Replacing side chains in a nanobody against ribosomal protein uL10

The starting design is a 118-residue nanobody modelled with its three CDR loops and part of its framework against a largely helical, hydrophobic surface. The target is the large ribosomal subunit protein uL10 from the Parcubacteria group. Every structure and binding outcome here is a computer prediction, with no laboratory measurement behind it.

Target sequence: MAITRQKKEEVVAKAQDIFAKAKTVVFANFKGLTVAEVSELRKTLRAQGVGYSVAKKTLLRRALLGTKIEGTLPALEGEIAIAHGEDELAPARELAVFIKKFSGHLAFVGGIFGGKFVDKAEITSISAIPGMETLRAQFVQLINSPIQRFAVVMSEIAKTKK

Starting nanobody: QVQLQESGGGLVQPGGSLRLSCIASGRSLFLYLFGWFRQVPGKERTFVSGIPWVVDGTYYVNSVKGRFTISRDRAKNTVYLQMNSLKPEDTAVYYCAAKSITTNKQYWGQGTQVTVSS

The two are predicted to dock like this:
């Protein structure tokens, strides 16, 4: 069933607003999810500040016209799920939970991250980045680790031995 | 997998300013923590400041807080250290460093000399 021109313009306008406000947008393909599964996904994502929308690729491409996003838009096919939010990591991290849960029915396509289009491999790697508290702990470990200082010295010695 | 190239060091009077740059090249920089270390001859390399590539947040050793500002420009793959109110004790070779979040492997630049003297 084709949607009306007015409805298409509403979808484009909503997508434009998402792209203007979100720090991160994740594009995903989906198929064969039940109403209950989609409801669970939307509810869980919303609890983490992540919006979930669906639009056809043609409407998404229209919404991206005139944006200043660097790089090449990933190949989009059919209807695309869009996870988005103002937390830079949450959309990819939280959607990855459901990609594992709904294996074969939900998959990364790419996204927009740091003002650039990113491909499937890149958004997958971003989804594996731990949260801010873990990153802060890793910095503290780096700063205070005696093993860290020893490793730096050994690396410098290795570079000079040839 | 990550290569780092520092620039911007030099000779400056006490109270002066310098801006260090570190151009990073490699895949998936968003998987790395970046930082500046410094080394005085005869001493161990010590932490100065750090910044994750992907999230907001900065870390400083107490002796430079309020004087140094770390930042990054992800479009230019560059990490900066703005050094203000420089003191003679800031004299050192400054190294840009990157640490993989997933493997903990570390990468270092060649260093750039900063000398603060009258």

Residues are numbered sequentially along each chain, not by an antibody scheme. In CDR1, F30 and L31 rest on target S125 and I129, and L33 on target Q138 and F139. In CDR2, V54 and V55 share target L89, while P52 and Y59 meet target F139. In CDR3, K99 hydrogen-bonds to the backbone of target Q138, and I101 covers target P130 and L135. From the framework, F37 and F47 touch target L142 and I143 respectively, and R74 forms a salt bridge with target E88. All replacements are in the nanobody, and each design is made from and compared with the running best, initially this one.

1. Q: How does predicted binding shift, if at all, with P52->S? A: It hardly shifts. The CDR2 proline lies against target F139, whereas serine only grazes F139 and L135. Nanobody F30 picks up target F113. The proline ring seems dispensable here, but with no gain the starting design remains the running best.

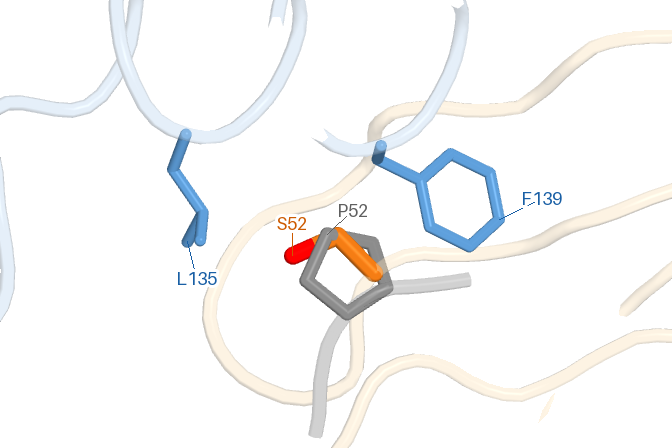
P52->S beside target L135 and F139, with the old side chain gray, the new one orange and target residues blue. These views use one predicted model apiece and draw its polar contacts as dashes; the text goes by what most predictions agree on, which may be fewer bonds.

2. Q: Is the design with L33->V and P52->K a weaker or stronger predicted partner for the target? A: Weaker, it appears, and it has no reliable pose. Both original residues touch target F139, and L33 also meets Q138. Valine shortens the CDR1 side chain, while lysine brings a long, charged one to a hydrophobic spot. Either could be responsible, and neither is kept.

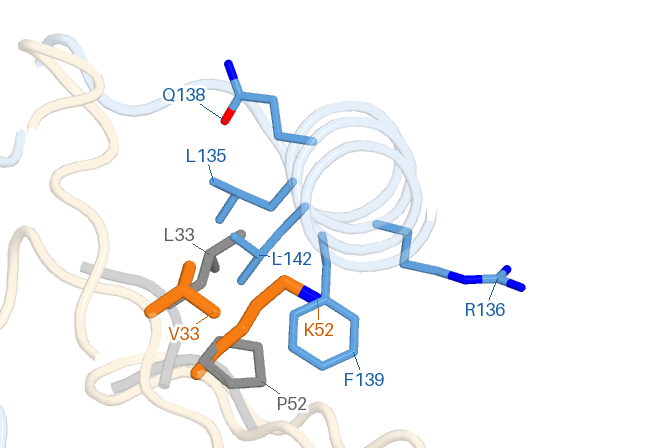
L33->V and P52->K with target L135, R136, Q138, F139 and L142.

3. Q: After V54->E and I101->F, is this a worse binder than the running best? A: Yes, it is predicted to bind worse, and its placement is uncertain. Nanobody V54 sits among target L89, F113 and I129, where burying a carboxylate would probably be costly. A phenyl ring may also be awkward where I101 meets target P130 and L135. The two effects cannot be separated, and both replacements are dropped.

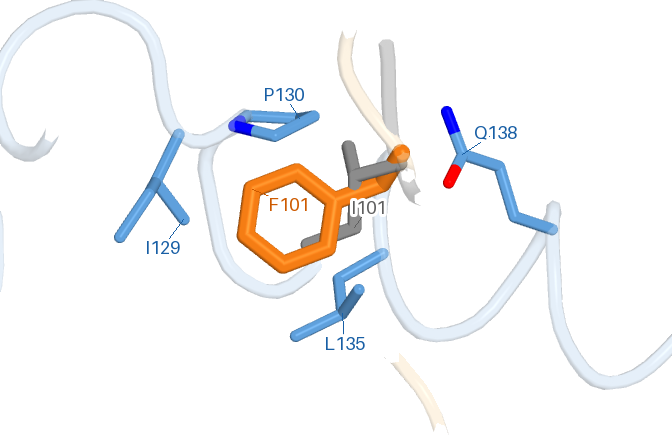
I101->F with target I129, P130, L135 and Q138.

4. Q: Should we worry about what K99->W and S100->H do to binding? A: No, they seem to leave predicted binding alone. In CDR3, tryptophan keeps the lysine's contact with target L142 but gives up its hydrogen bond to the Q138 backbone. Position 100 has no lasting contact as either residue. The pose moves, and nanobody F37 leaves L142. The larger side chains bring no net benefit, so the running best stands.

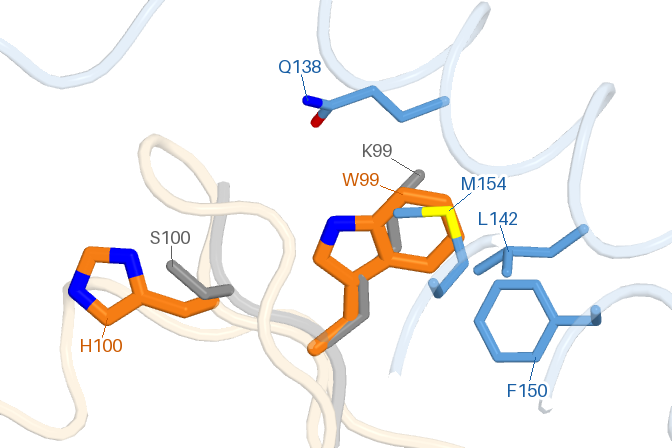
K99->W and S100->H with target Q138, L142, F150 and M154.

5. Q: True or false: L31->F, P52->A and K99->W together strengthen binding. A: False; predicted binding gets weaker, and no dependable pose emerges. The replacements disturb all three loops, where they meet target S125 and I129, F139, and Q138 and L142. Since K99->W is tolerated in design 4, suspicion leans toward the other two or the combination. None is carried forward.

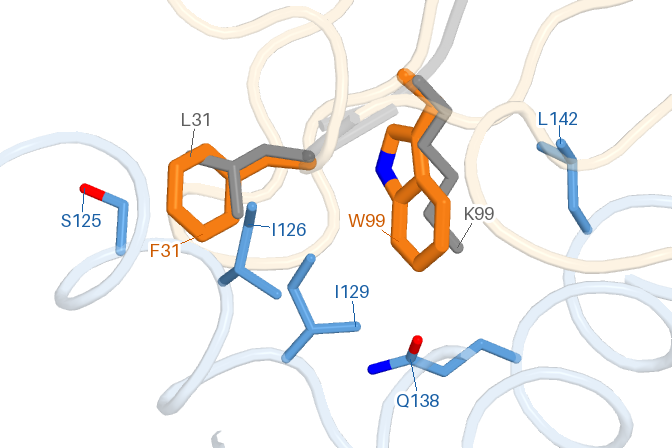
L31->F and K99->W with target S125, I126, I129, Q138 and L142.

6. Q: Do F30->I, L31->Y and G57->L leave binding intact? A: Yes, and they are predicted to improve it. In CDR1, isoleucine keeps target S125 and I129 while releasing E122 and I126. Tyrosine stays on I129 and adds a hydrogen bond to the S125 backbone, which a leucine side chain cannot make. In CDR2, glycine has no steady contact, but L57 reaches target M132, L135 and R136. The pose adjusts: nanobody V55 trades L135 for E88, R74 loses its salt bridge, and D56 ends up near the like-charged target E88. The new packing and hydrogen bond plausibly outweigh these costs, though no single replacement can claim the gain. This becomes the running best.

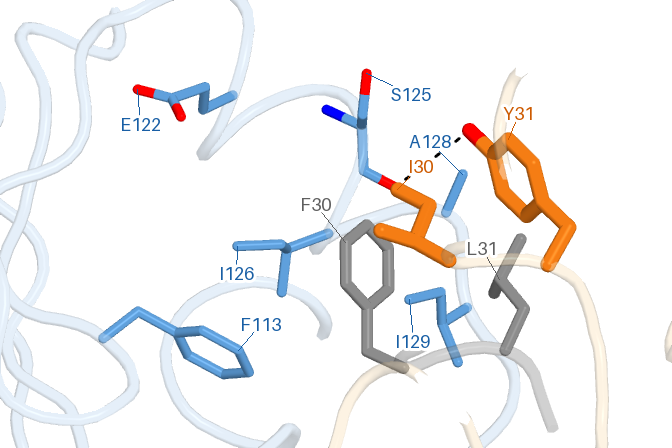
F30->I and L31->Y with target F113, E122, S125, I126, A128 and I129.

7. Q: Which way, if any, does predicted binding move with I30->S, G50->A and P52->L? A: Sharply downward, leaving no trustworthy pose. Serine removes the hydrophobic bulk that I30 sets against target S125 and I129. In CDR2, G50 just brushes target F139 and P52 lies on L135 and F139, so enlarging both may crowd that surface. The cause is unresolved, and all three are discarded.

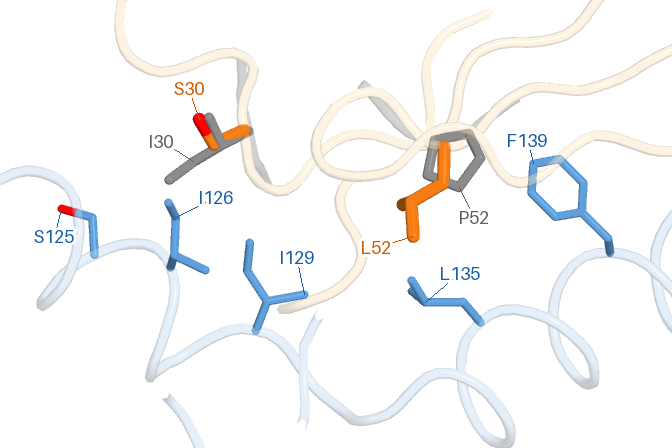
I30->S and P52->L, laid onto the earlier design's pose, with target S125, I126, I129, L135 and F139.

8. Q: Do S28->N and D56->E make a weaker or a stronger partner? A: Stronger, by prediction. CDR1 position 28 makes no steady contact before or after. Nanobody D56 lies close to target E88, whereas E56, though equally negative, no longer stays near it as the pose shifts. Relief of repulsion is a reasonable inference, but it is not tested alone. Nanobody Y59 loses target R136, and I101 loses a backbone hydrogen bond to Q138. Both replacements enter the running best.

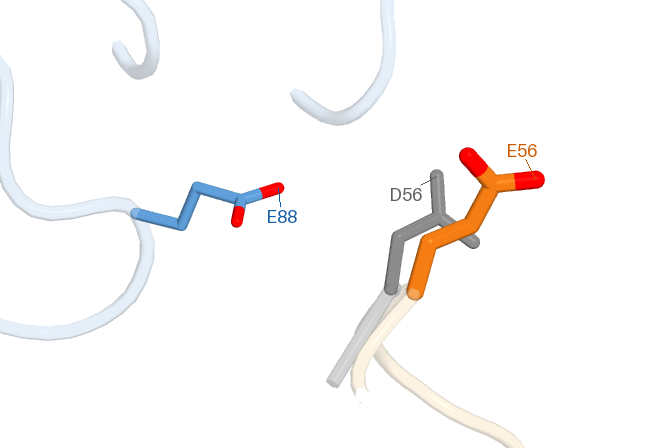
D56->E beside target E88.

9. Q: Is the nanobody a worse binder after V55->P and I101->V? A: Yes, it is predicted to bind far worse, and it cannot be placed with confidence. Nanobody V55 nestles against target E88, L89 and M132. Proline there removes a backbone NH and restricts the loop, which may spoil the fit. Valine at 101 trims a methyl group from the residue covering target P130 and L135. This design cannot apportion the loss, and the running best is unchanged.

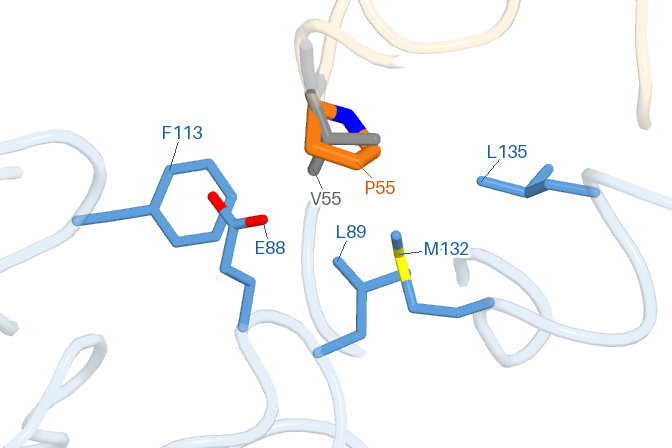
V55->P, laid onto the earlier design's pose, with target E88, L89, F113, M132 and L135.

10. Q: Is there cause for concern about binding with I30->W and L57->W? A: Yes, binding is predicted to worsen. Position 30 touches target I126 before and after, and W57 keeps the leucine's L135 and R136 while adding M132. In the shifted pose, nanobody K99 gains target L142 as F47 loses it, and I101 gains I129 and Q138. These contacts do not explain the decline, a reminder that touching more need not mean fitting better. Neither tryptophan is kept.

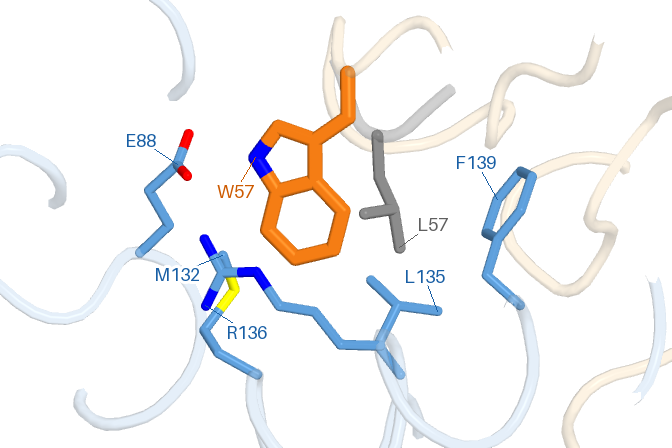
L57->W with target E88, M132, L135, R136 and F139.

11. Q: True or false: P52->V with Y59->D strengthens binding. A: False; the prediction is weaker binding. Position 52 moves from target F139 to L135. Tyrosine 59 spans target F139 and I143, but aspartate reaches only F139 and puts a charge beside its ring. The pose changes, with nanobody L57 losing L135 and K99 taking over L142 from F47. Poorer cover of this hydrophobic patch may account for the result, and the pair is dropped.

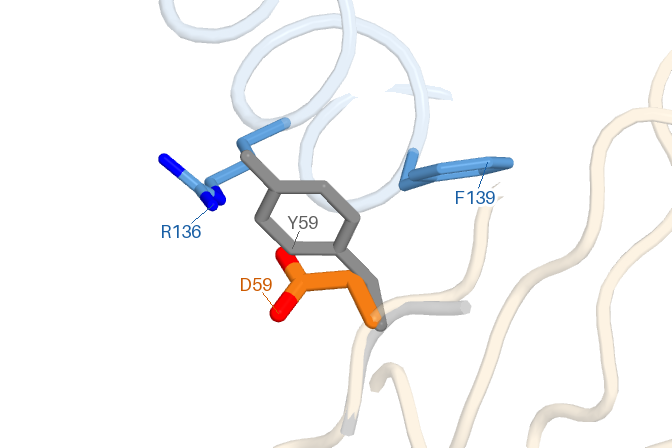
Y59->D, with the old binder laid onto the new pose, beside target R136 and F139.

12. Q: Do P52->A and V55->T leave binding intact? A: No, they severely impair predicted binding, and no convincing pose remains. Alanine offers target F139 less surface than proline does. Threonine has nearly valine's shape, but brings a hydroxyl to the contact with target E88, L89 and M132. Each position also features in earlier losses, so neither can be singled out. The running best holds.

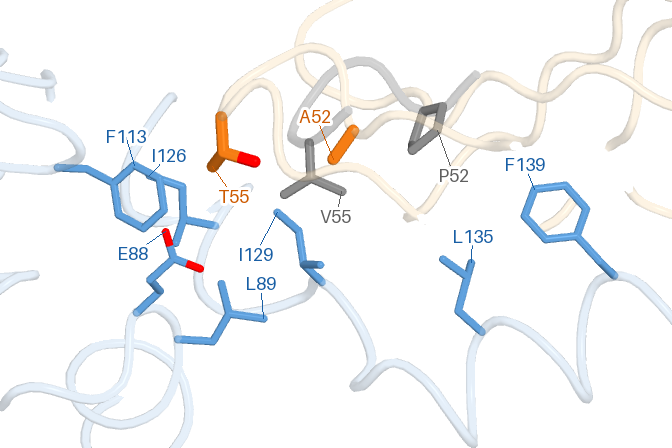
V55->T and P52->A with target E88, L89, F113, I126, I129, L135 and F139.

13. Q: What shift in predicted binding, if any, follows V55->Y? A: A large one downward, with no reliable pose. This time position 55 alone is responsible. Together with the proline and threonine designs, the result suggests that the space by target E88, L89 and M132 suits a small, nonpolar side chain on an ordinary backbone. Valine stays.

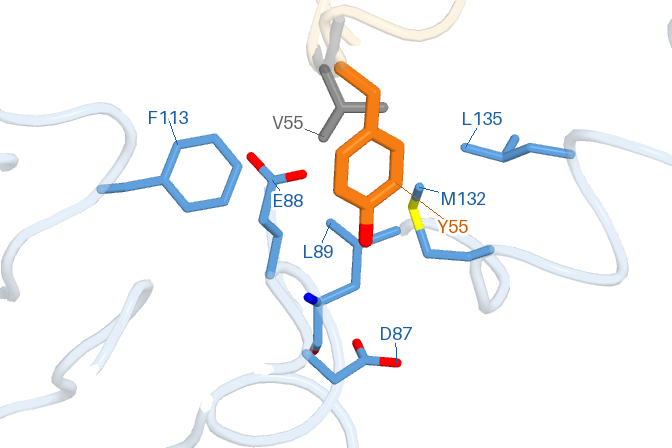
V55->Y, laid onto the earlier design's pose, with target D87, E88, L89, F113, M132 and L135.

14. Q: Is the L57->I design a weaker or stronger partner? A: Weaker, according to the prediction. Leucine lies on target L135 and R136, whereas isoleucine touches only M132. The pose moves, and nanobody K99 gains a hydrogen bond to target Q138 without rescuing the design. The two side chains are isomers, so shape probably matters here, with isoleucine branching closer to the backbone. Leucine is retained.

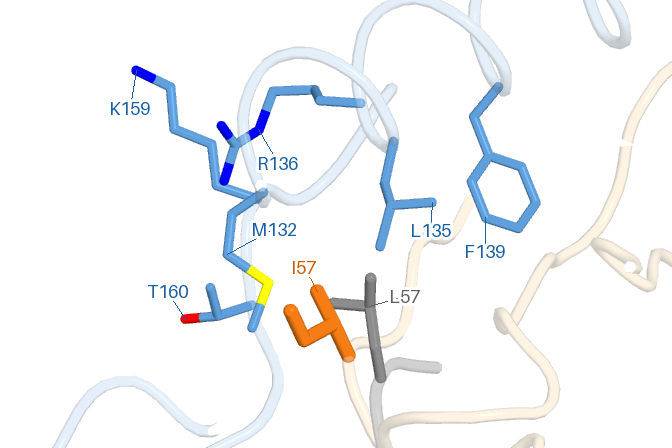
L57->I with target M132, L135, R136, F139, K159 and T160.

15. Q: Does P52->S make the present running best a worse binder? A: No, it is predicted to bind better. Serine keeps the proline's contact with target F139. As the pose shifts, nanobody L57 adds target M132 and F139, and K99 hydrogen-bonds to Q138, while F47 loses L142 and Y59 loses I143. The same replacement is neutral in design 1, where position 57 is glycine. Perhaps a less rigid loop pays off once there is a leucine to settle against the target. Serine joins the running best.

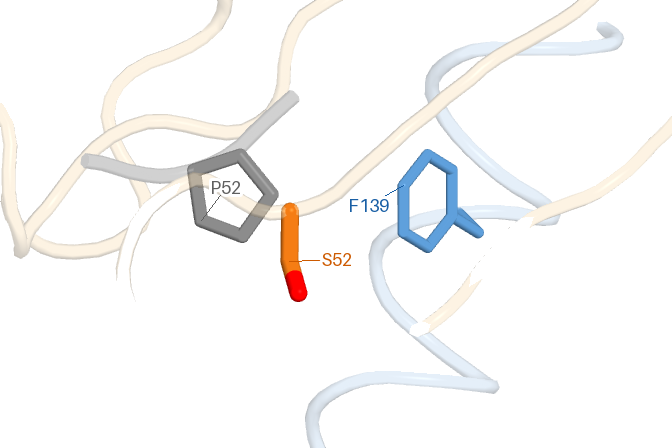
P52->S beside target F139.

16. Q: Should we worry about the effect of E56->S and I101->V on binding? A: No, they are expected to enhance it. Nanobody E56 has no steady contact, but uncharged S56 makes hydrogen bonds to target E88, including one through backbone. V101 gives up target I129, keeps P130, L135 and Q138, and adds a backbone hydrogen bond to Q138. Nanobody K99 swaps its hydrogen bond to Q138 for packing, and V54 leaves L89, while R45 reaches target P146 and Q106 reaches L142. The new hydrogen bonds may explain the gain, though the replacements are not separated. Valine's acceptance here also points toward V55->P as the trouble in design 9. Both are kept.

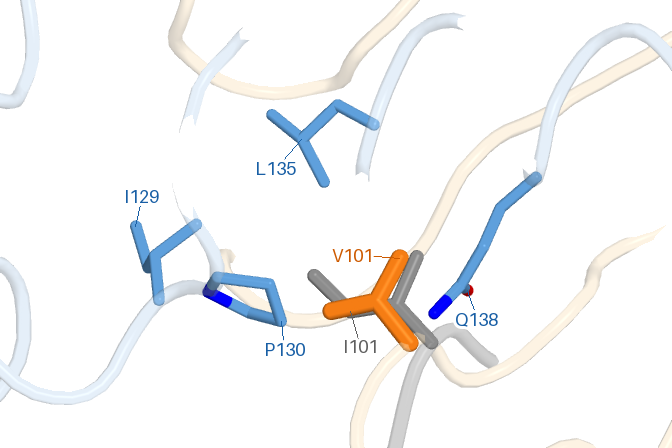
I101->V with target I129, P130, L135 and Q138.

Design 16 is the overall best, with a confidently modelled interface and far better predicted binding than the start. Its net replacements are S28->N, F30->I, L31->Y, P52->S, D56->S, G57->L and I101->V.

Final nanobody: QVQLQESGGGLVQPGGSLRLSCIASGRNLIYYLFGWFRQVPGKERTFVSGISWVVSLTYYVNSVKGRFTISRDRAKNTVYLQMNSLKPEDTAVYYCAAKSVTTNKQYWGQGTQVTVSS

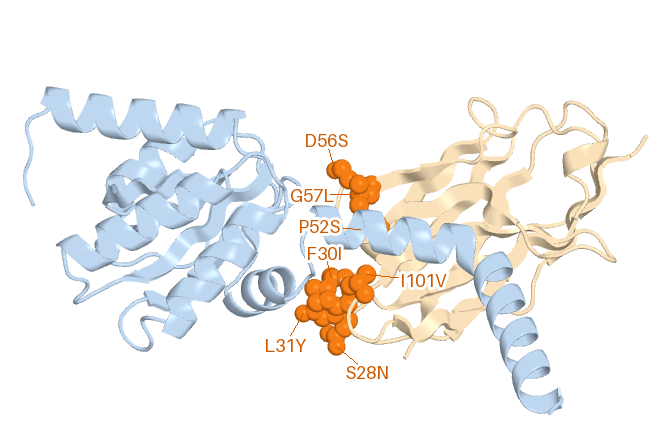
The whole final complex, with the target pale blue, the nanobody pale orange and side chains that differ from the start as orange spheres.

The predictions favor a binder that covers this target's hydrophobic helices with well-fitted, mostly medium-sized side chains and hydrogen-bonds at their edges. CDR2 has the best-supported preferences: valine at 55 against target L89 and M132, leucine at 57 across M132, L135, R136 and F139, and serine at 52 beside F139. Designs with several replacements also favor a small, neutral hydrogen-bonding residue at 56 for target E88, isoleucine at 30 and tyrosine at 31 for S125 and I129, and valine at 101 for P130, L135 and Q138. Nanobody L33 and Y59 on target F139, V54 on F113, and F37, F47, K99 and Q106 around L142 and I143 complete the main interface.

The predictions most directly disfavor tyrosine at 55 and isoleucine at 57. Less certainly, they argue against proline or threonine at 55, aspartate at 56 near target E88, charges at 52, 54 or 59, and tryptophans at 30 and 57 together.